# Fitting a nanobody to an OmpR/PhoB-type domain

How does a binder grip a surface where aromatic rings sit among charged side chains and exposed backbone? It must cover the rings while replacing the water around any polar group it buries. Our target, an OmpR/PhoB-type domain-containing protein from Frankiaceae, poses this problem to a nanobody.

Target sequence: MHLDRASWEARADGRRLDLTYLEFEVLDFLVRSPGRVHSRAVLLRDVWGNQGEGGPVPGERSVDVLITRLRNKIGPGRRHEIETVRRVGYRYRPAEAAAQR

Starting nanobody: QVQLVESGGGLVQAGGSLRLSCTASGRTSSIYLMAWFRQAPGKERDRVSAIAVYKGRTWYHDSVKGRFTISRDNAKNTVYLQMNSLKPEDTAVYYCAANGEDFSLGAGNYQYWGQGTQVTVSS

A model of the two together, with the target as the first chain:
């Protein structure tokens, strides 16, 4: 997984991912703190950010829809790297780190 | 719906400067990313610069880095492109573009587009 924050470009296995702005920012937020679980409320606050800057804030279900779309775009080989932690939120767990030893 | 209106294009000598403006109206709170594109005759439309509306992070195509500056005035819903040290190669129609939260950035596609403004740089 390779992200370029300056250009909003993401690649998986050499393939460019066709992400929306918010899909990119959620992915970037998760991969920067591997293993850390983020609640839906935290993702809305820190990634969407609209409440602090006067924009509308969607409901927490919008996070679930976005994560589903993001997983589908990452593809079946890597979709498991974005984990649902039931009743808590979402985290990034790279398969390579988990497979070591 | 979002409407985008550009202004500030014109004819300028090489080495000169222009400032383009793009004013958004309508449901502007749903817009997270704004960009400037340009298209020269016979060429594909290329992204020149972009700005994350709420977070402020910017991007520049390598051909304009150090010469062009994108900025936003949140109170006016306006994005600017300050173009300095202009070259004849910068001659193109410049378009403002914007994306809402559900529109994919792939293949350089944007959801909303302005009408375009002509920039001509003479030798």
């Amino acid at each position: 997984m390779h992200l370029d924050r300056a250009s909003w470009e993401a690649r998986a296995d050499g393939r460019r991912l066709d992400l929306t702005y918010l899909e990119f920012e959620v992915l970037d937020f998760l991969v920067r703190s591997p293993g850390r679980v983020h609640s839906r409320a935290v993702l809305l606050r820190d990634v969407w950010g609209n409440q602090g800057e006067g924009g509308p804030v969607p409901g927490e279900r919008s996070v679930d829809v976005l994560i589903t779309r993001l997983r589908n775009k990452i593809g079946p080989g890597r979709r498991h790297e974005i984990e649902t932690v039931r009743r808590v939120g979402y985290r990034y767990r790279p398969a390579e780190a988990a497979a070591q030893r | 719906q979002v409407q985008l209106v550009e202004s500030g294009g014109g004819l300028v000598q090489a080495g000169g400067s222009l400032r383009l403006s793009c004013t958004a109206s309508g449901r502007t709170s749903s817009i997270y990313l704004m960009a400037w594109f340009r298209q020269a005759p016979g060429k594909e439309r290329d992204r020149v610069s972009a700005i994350a509306v709420y977070k402020g992070r910017t991007w520049y195509h390598d051909s304009v880095k150090g010469r062009f500056t994108i900025s936003r005035d949140n109170a006016k819903n306006t994005v600017y492109l300050q173009m300095n040290s202009l070259k004849p190669e910068d001659t193109a129609v410049y378009y403002c573009a914007a994306n809402g939260e559900d529109f994919s950035l792939g293949a350089g596609n944007y959801q909303y587009w302005g009408q375009g403004t002509q920039v001509t740089v003479s030798s």

Residues are numbered sequentially along each chain, without an antibody numbering scheme. All structures and binding effects here are computed, not measured. Each mutant is built on, and compared with, the best design so far: the working design.

## Y54G/K55R

Q: Is Y54G/K55R predicted to bind more tightly than the working design?

A: No, less tightly. In the binder's CDR2, Tyr54 rests against target Glu53, a contact glycine loses. Arg55 gains a salt bridge to target Glu25 but gives up lysine's contacts with target Val47 and the Asp46 backbone. The bridge apparently does not cover these losses.

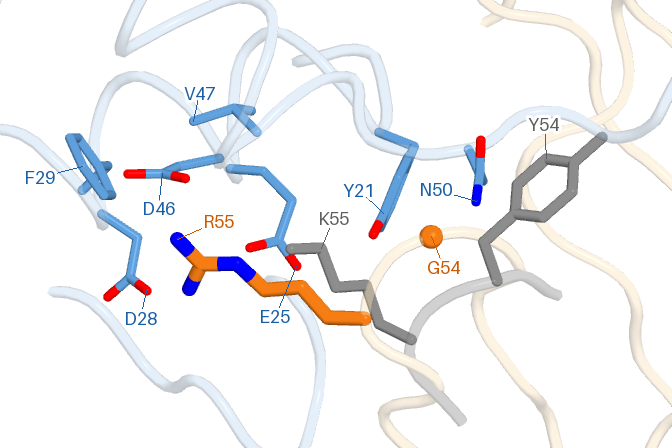
Y54G/K55R near target Glu25, Asp46 and Val47, with old side chains gray, new ones orange and target residues blue. Each close-up shows one of several predicted models, with close polar atoms joined by dashes; the text counts only contacts that most of the models share.

## Y32N/R57H/D102H

Q: Does Y32N/R57H/D102H show enhanced predicted affinity?

A: No, diminished, and its placement is uncertain. The edits remove binder Tyr32, which lies against target Tyr21 and Leu22, and two salt bridges: binder Arg57 to target Glu25, and binder Asp102 to target Arg69. Mostly neutral histidine is a poor substitute for either charge.

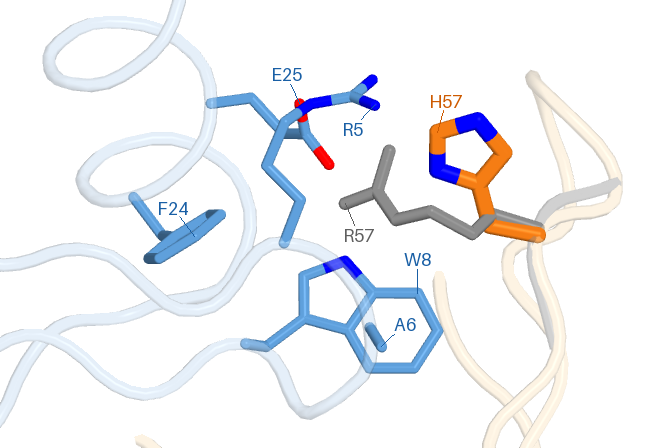
R57H, overlaid on the earlier pose, near target Arg5, Trp8 and Glu25.

## A52K/Y54R/S104D

Q: Should A52K/Y54R/S104D outperform the working design at binding?

A: No, it is predicted to underperform badly, with no reliable pose. Binder Ala52 nestles against target Trp8 and Tyr21, where lysine may not fit. Arg54 replaces the ring beside target Glu53, and Asp104 puts an acid by target Asp18, inviting repulsion.

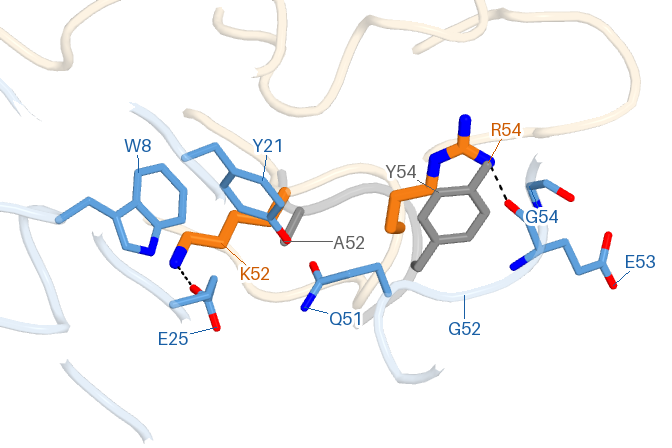
Y54R and A52K near target Trp8, Tyr21 and Glu53.

## L33N/Y54P

Q: Would ordering L33N/Y54P give us a better binder?

A: No, a far worse one is predicted, and it has no dependable pose. Asparagine replaces the greasy contact of binder Leu33 with target Trp8, while proline removes the ring at 54 and may distort CDR2.

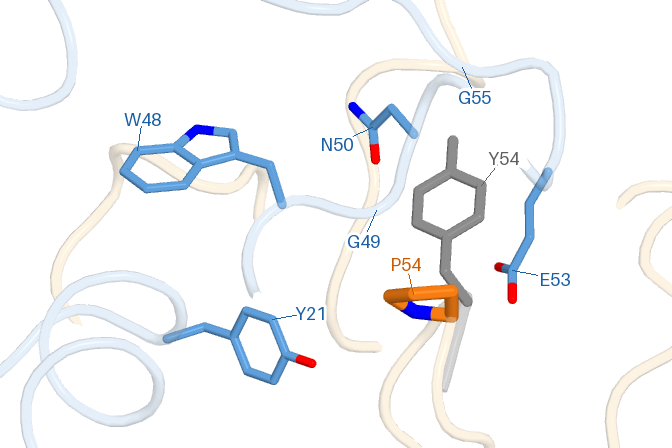
Y54P, overlaid on the earlier pose, near target Trp48, Asn50 and Glu53.

## Y32N/R57L/F103W

Q: Would Y32N/R57L/F103W bind better or worse?

A: Far worse, by prediction. The binder again loses the Tyr32 ring and Arg57's bridge to target Glu25, and enlarges Phe103, which only grazes target Thr20 and Tyr21. With no trustworthy pose, we cannot apportion the loss.

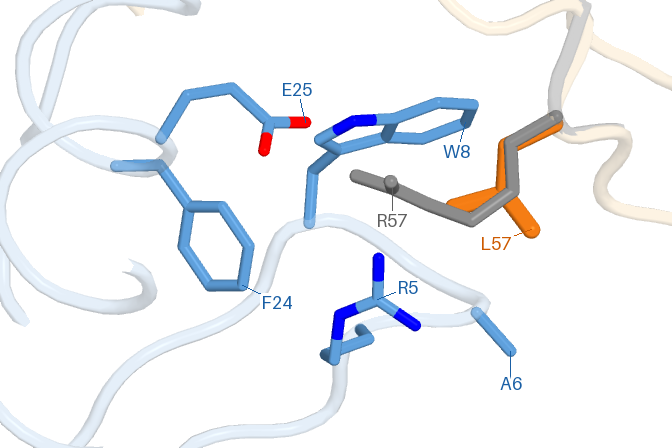
R57L, overlaid on the earlier pose, near target Arg5, Trp8 and Glu25.

## A52I/L105R/G106N

Q: What should we expect A52I/L105R/G106N to do to binding?

A: Probably weaken it greatly, and the pose is unresolved. In CDR3, binder Leu105 and Gly106 use their backbones to hydrogen-bond to target Leu19 and Asp18. New side chains could disturb that close approach, and Ile52 may crowd target Trp8 and Tyr21.

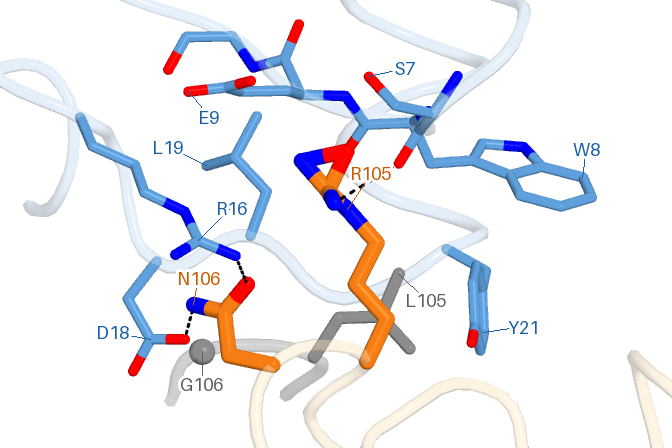
L105R and G106N near target Trp8, Asp18 and Leu19.

## L33I/L105R

Q: Is L33I/L105R predicted to bind more tightly?

A: No, less tightly, with no clear placement. Ile33 reshapes the binder's contact with target Trp8. Arg105 could in principle keep the backbone bond to target Leu19, but its charge may suit these aromatic surroundings poorly.

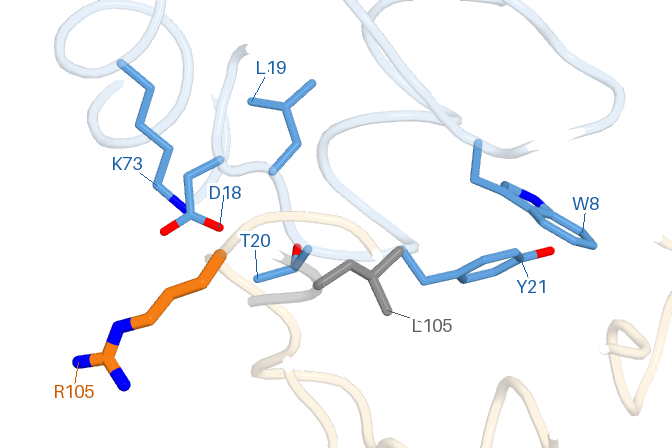
L105R, overlaid on the earlier pose, near target Trp8, Leu19 and Tyr21.

## A52I/D102Y/G106R

Q: Does A52I/D102Y/G106R show enhanced predicted affinity?

A: No, sharply diminished, and no pose is convincing. The binder again gains bulk at 52 and loses Asp102's bridge to target Arg69. Arg106 replaces the glycine beside target Asp18, but its own effect cannot be separated.

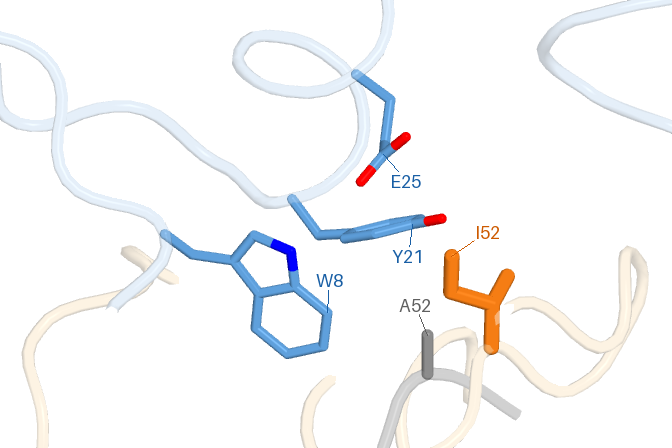
A52I near target Trp8, Tyr21 and Glu25.

## I51L/L105I

Q: Should I51L/L105I outperform the working design?

A: No, they are predicted to perform alike, so we keep the starting sequence. Binder position 51 hardly reaches the target with either residue. Ile105 retains the backbone bond to target Leu19 and touches target Trp8 and Tyr21, suggesting that another hydrophobic side chain is tolerated here.

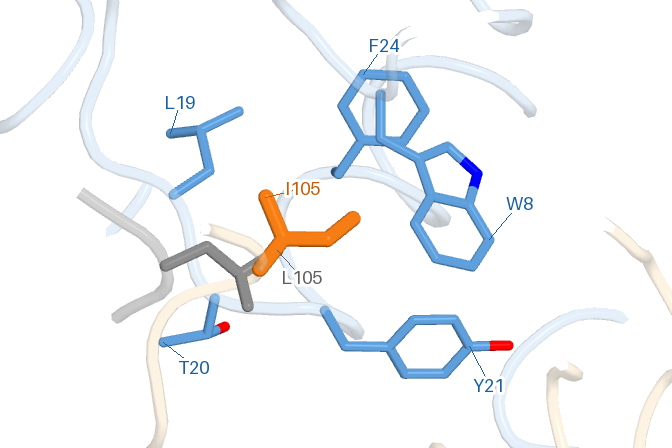
L105I near target Trp8, Leu19 and Tyr21.

## A50F/R57G/F103Y

Q: Would ordering A50F/R57G/F103Y give us a better binder?

A: Yes, a better one is predicted, and it becomes the working design. Binder Phe50 packs against target Trp8, which alanine scarcely reached. Gly57 surrenders the bridge to target Glu25 and other contacts, but also ends a like-charge encounter with target Arg5. Tyr103 stays peripheral.

Binder Thr58 gains a backbone hydrogen bond to target Trp8, while binder Leu33 leaves that residue. Better coverage of the tryptophan plausibly helps, though no edit is tested alone.

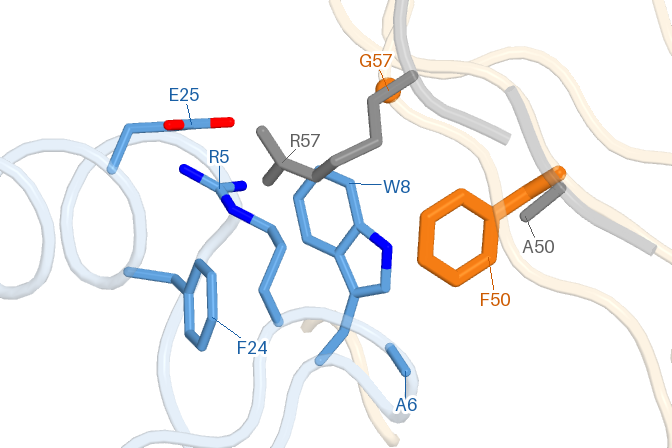
R57G and A50F near target Arg5, Trp8 and Glu25.

## Y54G/K55R on the Phe50 background

Q: Would Y54G/K55R now bind better or worse?

A: Far worse, by prediction, with no settled pose. Binder Tyr54 now leans on target Gly55 and Pro56, whereas binder Lys55 makes only glancing contacts. Removing the ring may cost this version of the loop its support.

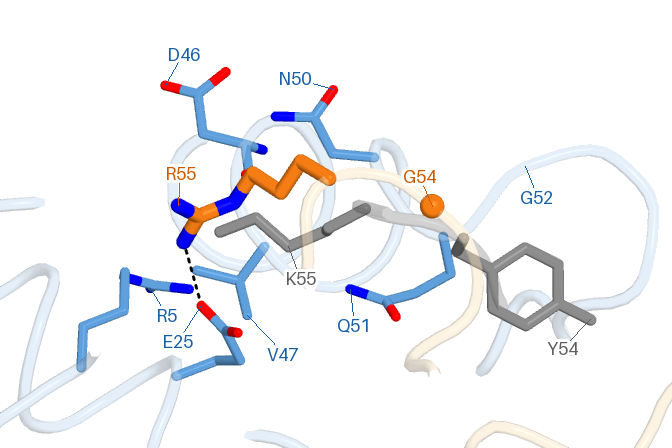
K55R and Y54G near target Glu25, Asp46 and Val47.

## K55R/G106R

Q: What should we expect K55R/G106R to do to binding?

A: Probably strengthen it, so both edits carry forward. Binder Arg55 turns lysine's glancing contacts into a salt bridge with target Glu25 and a hydrogen bond to the target's Asp46 backbone. It may supply the partner Glu25 lost with binder Arg57. Binder Arg106 lies against target Arg16, where glycine had no stable contact, although their like charges make its contribution unclear.

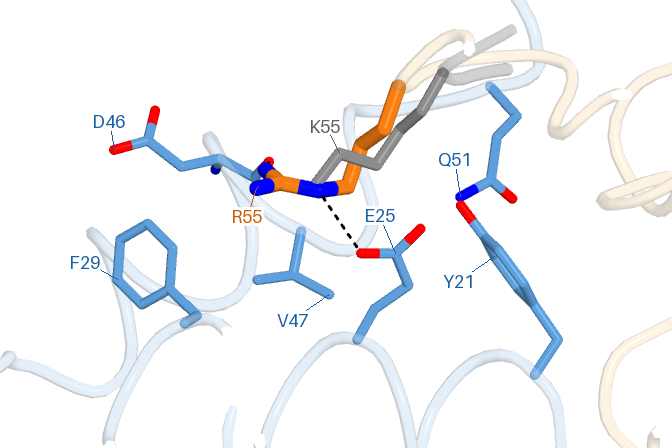
K55R near target Glu25, Asp46 and Val47.

## Y32D/R106E

Q: Is Y32D/R106E predicted to bind more tightly?

A: No, much less tightly, and its placement is uncertain. Binder Glu106 might seem a natural partner for target Arg16. However, Asp32 substitutes a small charge for the ring covering target Tyr21 and Leu22, which could outweigh any such attraction.

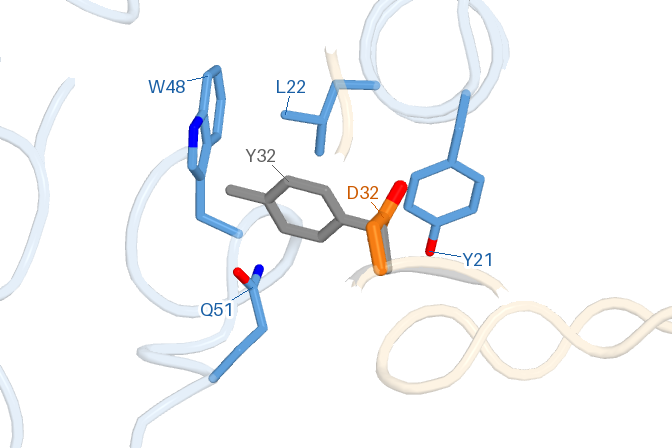
Y32D, overlaid on the earlier pose, near target Tyr21 and Leu22.

## A52G/Y54G

Q: Does A52G/Y54G show enhanced predicted affinity?

A: Yes, enhanced, and this becomes the working design. Binder position 52 gives up most of its contact with target Tyr21. Position 54 trades tyrosine's contacts with target Arg45 and Gly49 for a backbone-to-backbone hydrogen bond with target Trp48. Binder Val53 gains a backbone bond to target Tyr21, and CDR1's Thr28 and Ser29 reach target Glu53 and Gly55.

Y54G appears in two earlier losing mutants, so context evidently matters. Perhaps the glycines together let CDR2 settle closer.

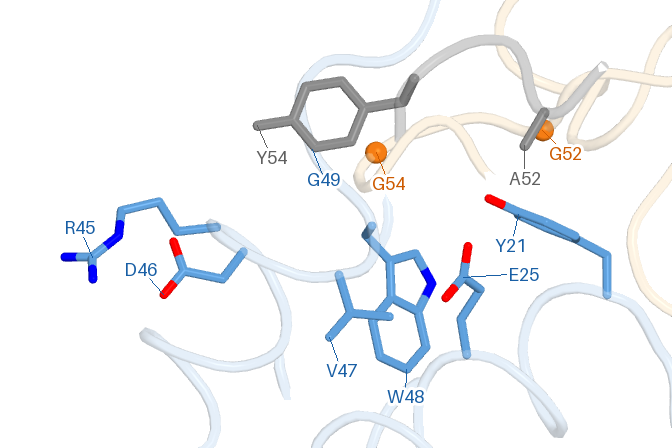
Y54G and A52G near target Tyr21, Arg45 and Trp48.

## F50V/T58E

Q: Should F50V/T58E outperform the working design?

A: No, it is predicted to underperform badly. Binder Val50 still touches target Trp8 but offers less surface than a ring. Glu58 loses threonine's backbone bond to that tryptophan, and the new CDR1 contacts disappear.

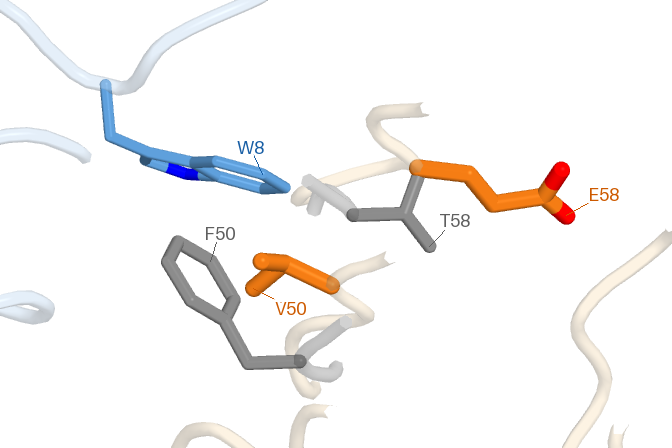
F50V and T58E beside target Trp8.

## F50L/R106Q

Q: Would ordering F50L/R106Q give us a better binder?

A: No, a far worse one is predicted. Binder Leu50 still meets target Trp8, and Gln106 meets target Arg16 without repulsion, so these contacts explain little. Elsewhere, binder Arg55 loses packing against target Glu25 and Val47, hinting that CDR2 has shifted.

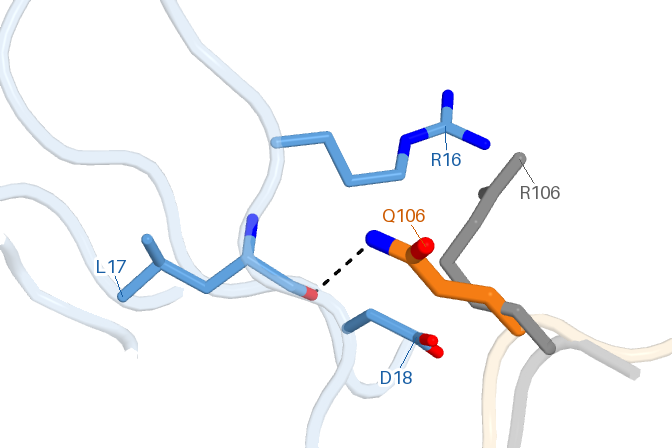
R106Q near target Arg16, Leu17 and Asp18.

## Y32H/G52Y

Q: Would Y32H/G52Y bind better or worse?

A: Far worse, by prediction, with no credible pose. Binder His32 offers target Leu22 a smaller, more polar ring than tyrosine, and Tyr52 probably overfills the space beside target Tyr21.

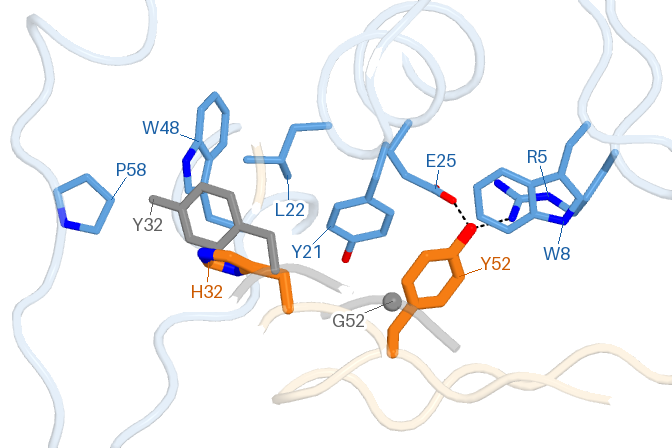
Y32H and G52Y near target Trp8, Tyr21 and Leu22.

## G52A/R55K

Q: What should we expect G52A/R55K to do to binding?

A: Probably weaken it greatly. Binder Arg55 bridges target Glu25 and Asp28 and lies against target Phe29 and Val47, while lysine merely brushes target Asn50. Charge alone seems unable to replace arginine's broad, flat head. Ala52 regains contact with target Tyr21, but binder Val53 loses its bond there.

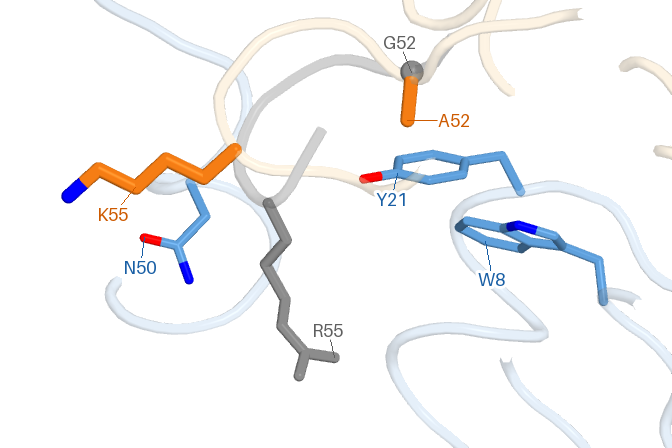
R55K and G52A, with the old binder overlaid on the new pose, near target Trp8, Tyr21 and Asn50.

## Y32F/G54L/Y103Q

Q: Is Y32F/G54L/Y103Q predicted to bind more tightly?

A: No, much less tightly. Binder Phe32 and Leu54 add packing against target Tyr21, and Gln103 remains peripheral. Yet the backbone bond from 54 to target Trp48 disappears, along with the contacts of binder Thr28, Ser29 and Val53. The extra packing apparently comes at the expense of the loops' fit.

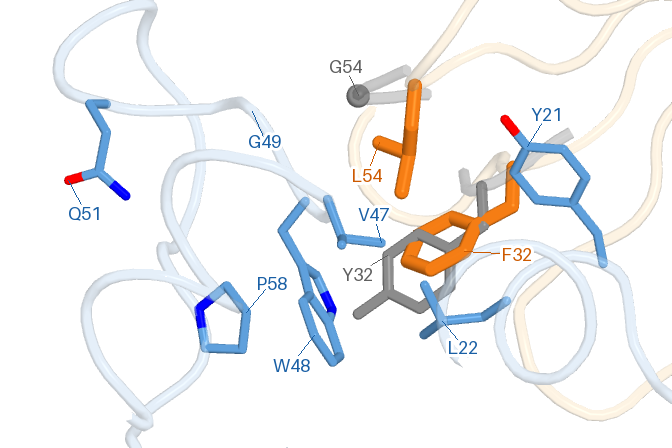
G54L and Y32F near target Tyr21, Leu22 and Trp48.

## What this target wants

The best design carries A50F/A52G/Y54G/K55R/R57G/F103Y/G106R. It is predicted to bind far better than the start, with a confidently modelled interface.

Final nanobody: QVQLVESGGGLVQAGGSLRLSCTASGRTSSIYLMAWFRQAPGKERDRVSFIGVGRGGTWYHDSVKGRFTISRDNAKNTVYLQMNSLKPEDTAVYYCAANGEDYSLRAGNYQYWGQGTQVTVSS

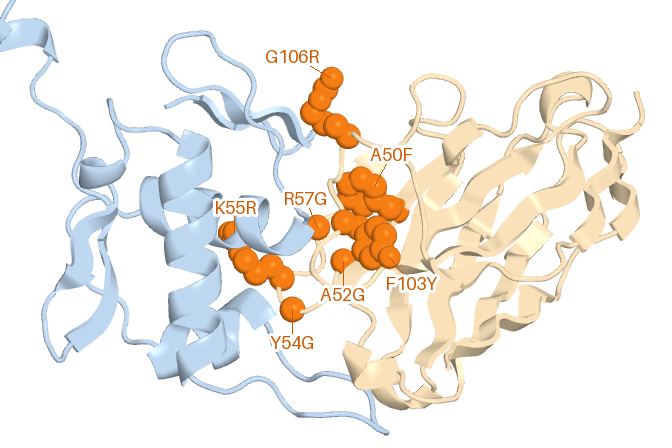
The final complex, with the target pale blue, the binder pale orange and side chains that differ from the start as orange spheres.

The predictions favor an aromatic ring at binder position 50 against target Trp8, tyrosine at 32 against target Leu22, and a hydrophobic side chain at 105, whose backbone pairs with target Leu19. They favor Arg55 facing target Glu25 and Asp28, and the binder's acids Glu101 and Asp102 facing target Arg69. In this setting, glycines at 52, 54 and 57 seem to let CDR2 hydrogen-bond through its backbone, while CDR1 holds the target loop around Glu53. The value of binder Tyr103 and Arg106 is less clear.

The predictions discourage bulk at binder position 52, charge at 105, shrinking Phe50, and replacing Tyr32, Asp102 or the established Arg55. Since every mutant combines edits, these preferences remain inferences about residues working together.